Design review of a nanobody against an ABM domain-containing protein

The starting design was a 120-residue nanobody (VHH) that could not be placed with confidence on its target, an ABM domain-containing protein. All structures and binding outcomes here were computational estimates, and none was measured.

Target sequence, possibly one domain of the protein: MSVVRIVRFKADPADTEEMLVRRAAMVDVVRAKVPGLVEARLSRLEDGTWMDQWHYRTPEDAAAAVADADRHPEVRAAFALVTDPVGEMAEIVDVR

Starting nanobody: QVQLVETGGGLVQAGGSLRLSCAASGNIFGINAMGWFRQAPGKQRELVAAISISGRTEYADSVKGRFTISRDNTKGSVYLQMNSLKPEDTAVYYCAAAVLYFTTERNAYWGRGTQVTVSS

Residues are numbered sequentially along each chain, not by an antibody scheme, and belong to the nanobody unless marked as the target's. Each round mutated the template, meaning the best design up to that point.

Round 1. The predicted verdict on Ser54 to Tyr in CDR2, with Arg106 to Asn and Asn107 to Phe in CDR3, was reduced binding. The mutations added two aromatic rings and removed a positive charge, but neither design had a reliable pose, so contacts could not explain the loss. The starting design remained the template.

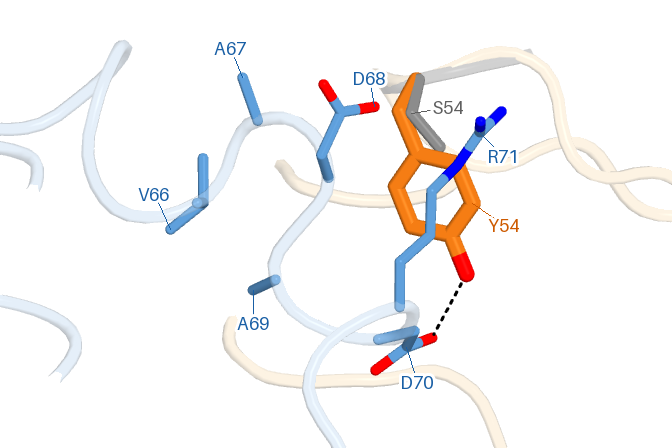
Ser54 to Tyr near target residues Val66 through Arg71, with the old binder laid onto the new pose, the old side chain gray, the new one orange and the target blue. The close-ups each come from a single predicted structure, whose polar contacts are dashed; the discussion ignores those that don't recur across predictions.

Round 2. The variant carrying Phe29 to Leu in CDR1 and Tyr101 to Leu in CDR3 outperformed the template in predicted binding. A credible pose emerged, with Leu101 against target Asp70, Arg76 and Phe79, while Leu29 made no lasting contact. This helical patch plausibly suited a nonpolar side chain, although neither mutation was tested alone. Both were carried forward.

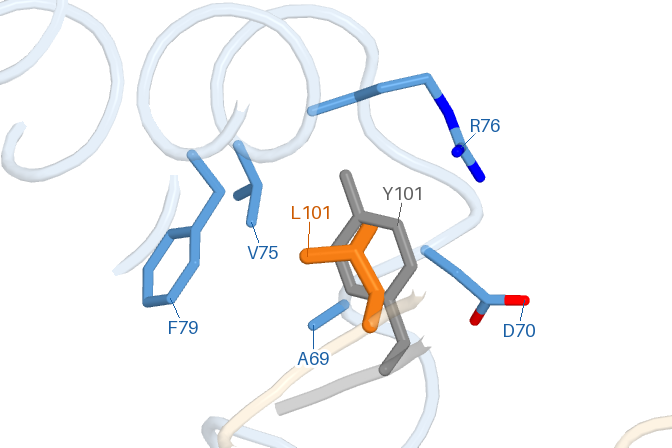
Tyr101 to Leu beside target Asp70, Arg76 and Phe79.

Round 3. Following Asn27 to Pro in CDR1 and Leu101 to Arg in CDR3, the complex was predicted to be less stable. Asn27 had hydrogen-bonded to the backbone of target Gly87, and Leu101 had occupied the helical patch. The pose became uncertain, perhaps because proline could not donate a hydrogen bond, or because arginine brought positive charge near target Arg76.

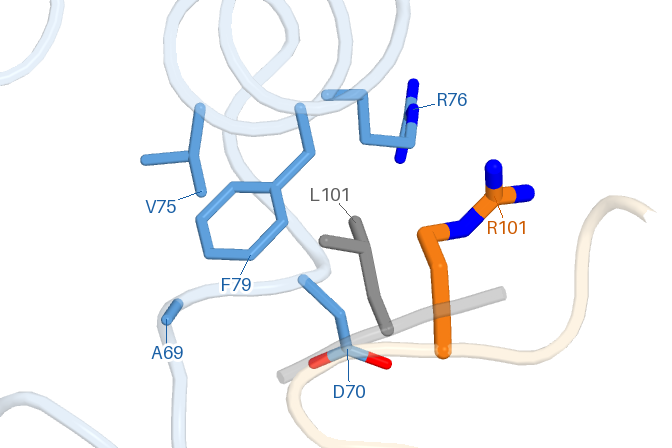
Leu101 to Arg beside target Asp70, Arg76 and Phe79.

Round 4. For Ser54 to Trp in CDR2 and Arg106 to Asn in CDR3, the computed verdict was greatly reduced binding. Ser54 had only grazed target Ala67, whereas Arg106 had rested on target Thr83 and held target Asp84 through a salt bridge and a backbone hydrogen bond. Either the lost charge or the bulky indole could have left the variant without a dependable pose.

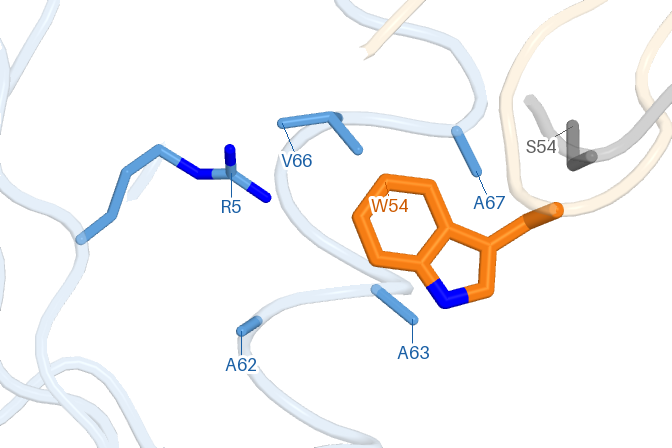
Ser54 to Trp near target Arg5, Val66 and Ala67.

Round 5. With Phe102 to Leu and Arg106 to Lys, both in CDR3, modelled binding fell short of the template's. The backbone of Phe102 had hydrogen-bonded to target Arg76, and Arg106 had paired with target Asp84. Lysine kept the charge but lacked arginine's broad guanidinium group. The variant could not be placed reliably, and the two effects could not be separated.

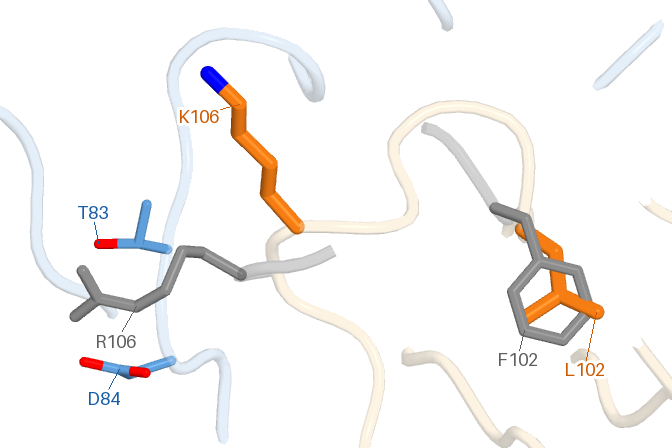
Arg106 to Lys and Phe102 to Leu, overlaid on the template's pose, with target Thr83 and Asp84.

Round 6. After Arg106 to Tyr, Asn107 to Arg and Tyr109 to Asp in CDR3, the modelled complex was much less stable. Beyond the Arg106 salt bridge, the template had hydrogen bonds to the target backbone, from Asn107 to target Phe79 and Val82 and from Tyr109 to target Pro85. No clear pose survived, probably because this polar network was disturbed in several places at once.

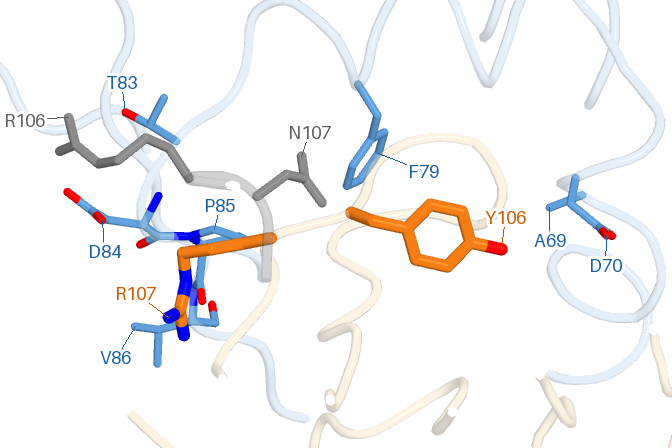
Arg106 to Tyr and Asn107 to Arg, overlaid on the template's pose, near target Phe79, Asp84 and Pro85.

Round 7. The predicted verdict on Val99 to Ile in CDR3 was sharply reduced binding. Val99 had nestled against target Val7, Pro85, Val86 and Gly87, while the variant had no trustworthy placement. The fit may have been tight in this particular template, but the contacts did not explain why one extra carbon cost so much.

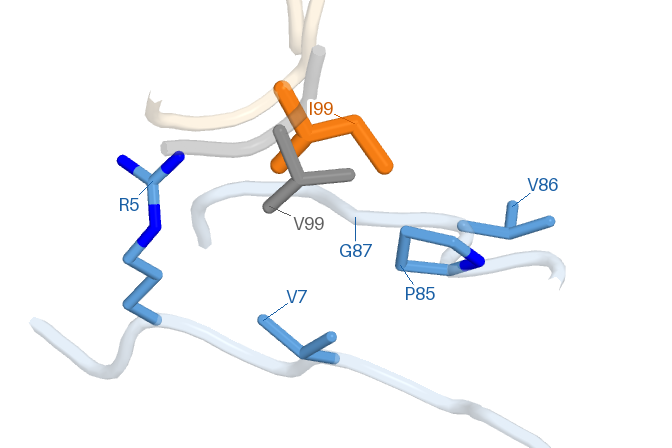
Val99 to Ile beside target Val7, Pro85, Val86 and Gly87.

Round 8. The Phe102 to Leu variant underperformed the template in computed binding, and its pose was uncertain. This CDR3 residue had reached target Arg76 only through its backbone, so the ring may have mattered indirectly, by shaping the loop. The result also showed that the loss in round 5 need not have come from Lys106.

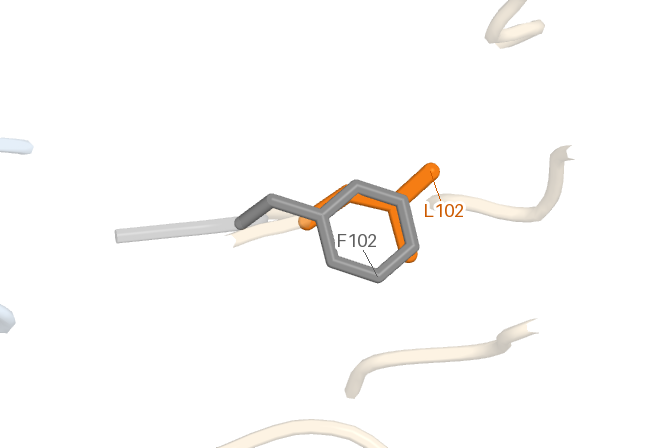
Phe102 to Leu, with no target residue close enough to be drawn.

Round 9. Following Leu29 to Phe and Asn32 to Trp in CDR1, with Asn107 to Tyr in CDR3, the complex was predicted to be far less stable. Leu29 had lacked a steady partner, but Asn32 had touched target Val66 and Asn107 had bonded to the target backbone. Large rings in place of these small amides may have crowded the interface, though no reliable pose remained to confirm it.

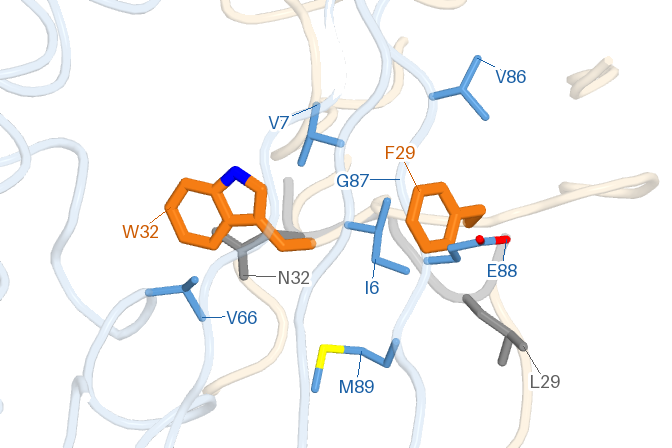
Asn32 to Trp and Leu29 to Phe, overlaid on the template's pose, near target Val66, Gly87 and Met89.

Round 10. For Asn27 to Met in CDR1 and Tyr109 to Pro in CDR3, the modelled verdict was much weaker binding. The original side chains had hydrogen-bonded to the backbone of target Gly87 and Pro85, respectively. Neither replacement could donate such a bond, and proline also restricted the backbone, which may explain why the placement became doubtful.

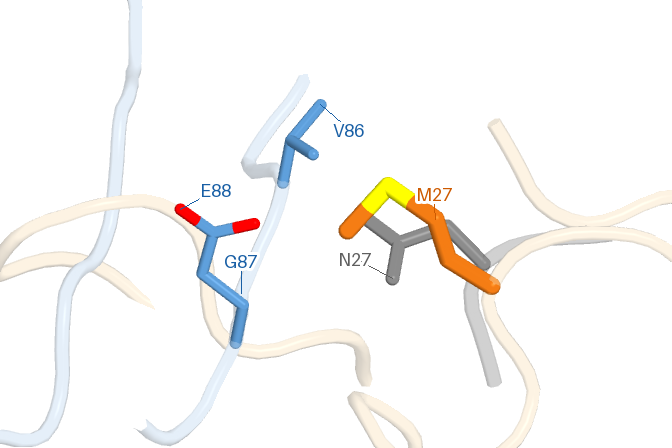
Asn27 to Met, overlaid on the template's pose, beside target Val86, Gly87 and Glu88.

Round 11. The variant combining Gly30 to Met in CDR1, Glu58 to Tyr in CDR2 and Leu101 to Ile in CDR3 trailed the template in predicted binding. Glu58 had sat near the like-charged target Asp70, yet removing that charge left no convincing pose. Methionine may have been too long where Gly30 had skimmed target Gly87 and Glu88, or isoleucine's branching may have fitted the helical patch poorly.

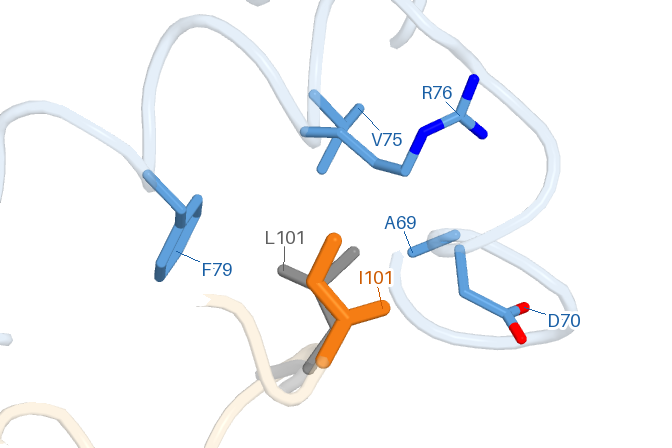
Leu101 to Ile beside target Asp70, Arg76 and Phe79.

Round 12. Following Gly30 to Ser in CDR1, the computed complex was more stable. Where glycine had made only glancing contact, serine lay against target Gly87 and hydrogen-bonded to its backbone, suggesting that a short polar side chain suited this strand. Asn32 gained a hydrogen bond to the backbone of target Val66, while Val99 lost contact with target Val7 and Val86. This variant replaced the round 2 design as the template.

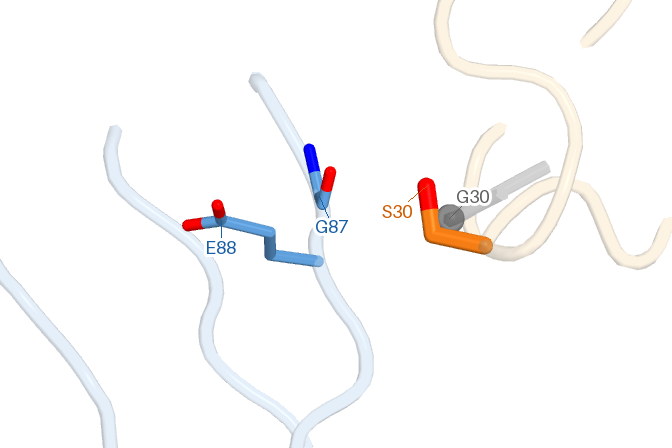
Gly30 to Ser beside target Gly87 and Glu88.

Round 13. The predicted verdict on Val99 to Leu, Arg106 to Asp and Asn107 to Ser in CDR3 was greatly reduced binding. Val99 had rested on target Pro85, Arg106 had paired with target Asp84, and Asn107 had bonded to the backbone of target Phe79 and Val82. The new pose was unresolved. Aspartate might have repelled target Asp84, and serine might have been too short to replace asparagine.

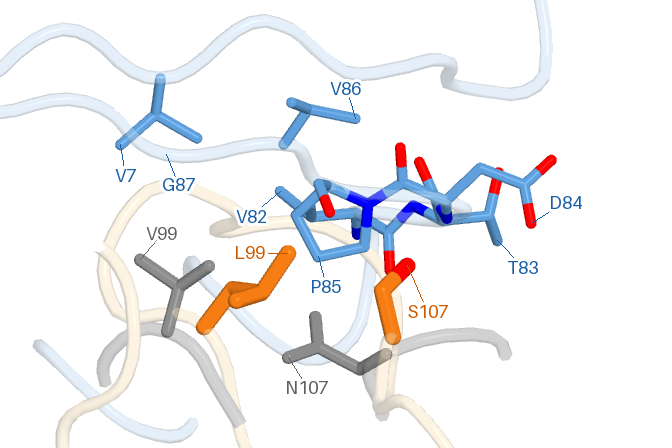
Val99 to Leu and Asn107 to Ser, overlaid on the template's pose, near target Val7, Val82 and Pro85.

Round 14. With Ile53 to Arg in CDR2, plus Val99 to Ile and Leu101 to Phe in CDR3, predicted binding far outperformed the template's. Phe101 kept leucine's contacts with target Asp70, Val75, Arg76 and Phe79 and added target Ala69. Ile99 reached beyond target Pro85 to target Val7 and Phe79, and its backbone hydrogen-bonded to target Arg5. Position 53 had no steady contact before or after. Elsewhere, Leu29 met target Met89, the Ser30 backbone bonded to target Arg5, and Arg56 gained a salt bridge with target Asp68. Glu58 no longer lay near target Asp70, and Leu100 left target Ala69 and Val75. Fuller nonpolar packing probably helped, but no single mutation could be credited, and round 7 suggested that Ile99 depended on its surroundings. All three were carried forward.

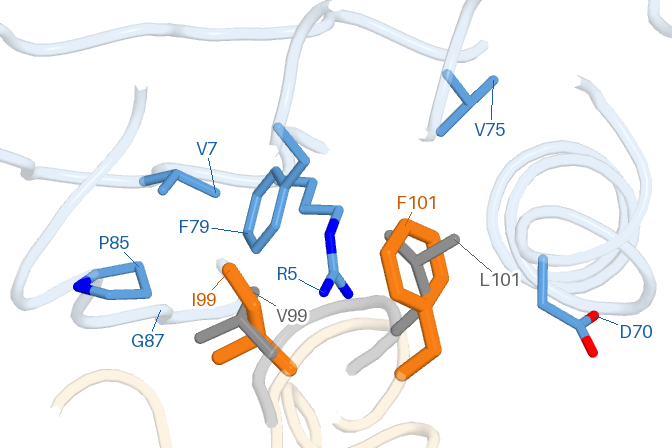
Leu101 to Phe and Val99 to Ile among target Arg5, Val7, Asp70, Phe79 and Pro85.

Round 15. After Asn32 to Leu in CDR1, with Ile99 to Tyr and Phe101 to Ser in CDR3, the modelled complex was much less stable and had no settled pose. Leucine could not reproduce the Asn32 hydrogen bond to target Val66. Tyrosine may have overfilled the space by target Val7 and Pro85, and serine probably left much of the helical patch uncovered.

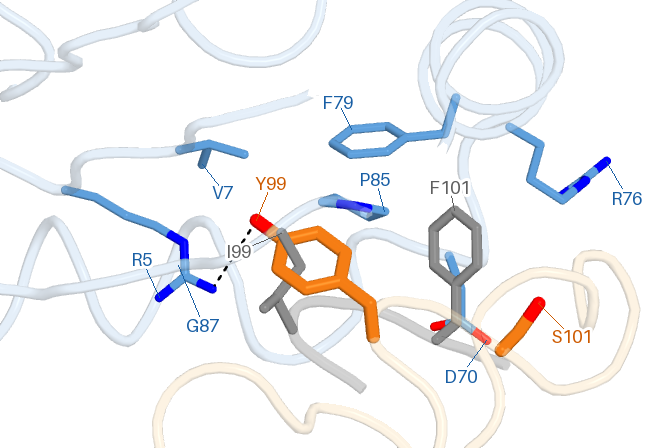
Ile99 to Tyr and Phe101 to Ser among target Val7, Arg76, Phe79 and Pro85.

Round 16. The computed verdict on Arg56 to Gly in CDR2 was reduced binding. Arg56 had formed salt bridges with target Asp68 and Asp70, bonded to the backbone of target Ala67 and leaned on target Arg71. Glycine made no lasting contact, and the backbone bonds from Ser30 and Ile99 to target Arg5 also disappeared. Arginine's favorable contacts apparently outweighed the like charge of target Arg71.

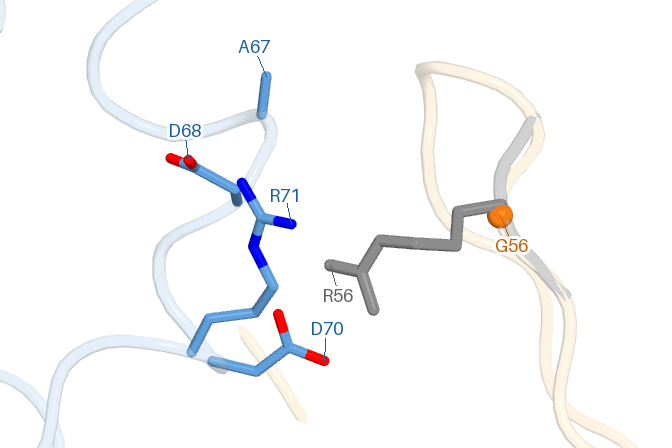
Arg56 to Gly beside target Ala67, Asp68, Asp70 and Arg71.

The best design came from round 14. It carried Leu29, Ser30, Arg53, Ile99 and Phe101, had a confidently modelled interface, and was predicted to bind far better than the start.

Final nanobody: QVQLVETGGGLVQAGGSLRLSCAASGNILSINAMGWFRQAPGKQRELVAAISRSGRTEYADSVKGRFTISRDNTKGSVYLQMNSLKPEDTAVYYCAAAILFFTTERNAYWGRGTQVTVSS

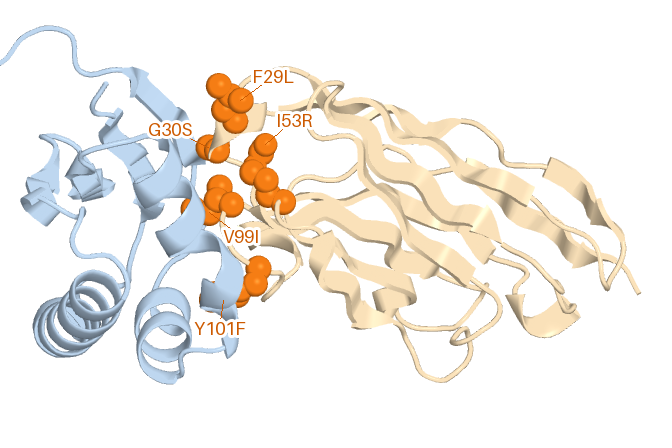
The whole final complex, with the target pale blue, the binder pale orange and side chains that differ from the start as orange spheres.

The predictions favored a nonpolar center in CDR3: Ile99 against target Val7, Phe79 and Pro85, Leu100 against target Val66 and Phe79, and Phe101 across the helical patch. Around it they favored small polar side chains that could bond to the target backbone, with Ser30 at target Gly87, Asn32 at target Val66, and Asn107 at target Val82 and Asp84. Arginines met the acidic residues, Arg56 pairing with target Asp68 and Asp70, and Arg106 with target Asp84. Of these choices, only Ser30 and Arg56 were supported by single mutations.

The predictions argued against removing Arg56, replacing Phe102 with leucine, or assuming that Ile99 would help without the accompanying mutations. More tentatively, since the evidence came from combinations, they disfavored bulky replacements at 30 and 32, polar or charged residues at 101, substitutions at 106 and 107, and loss of the hydrogen-bonding side chains at 27 and 109.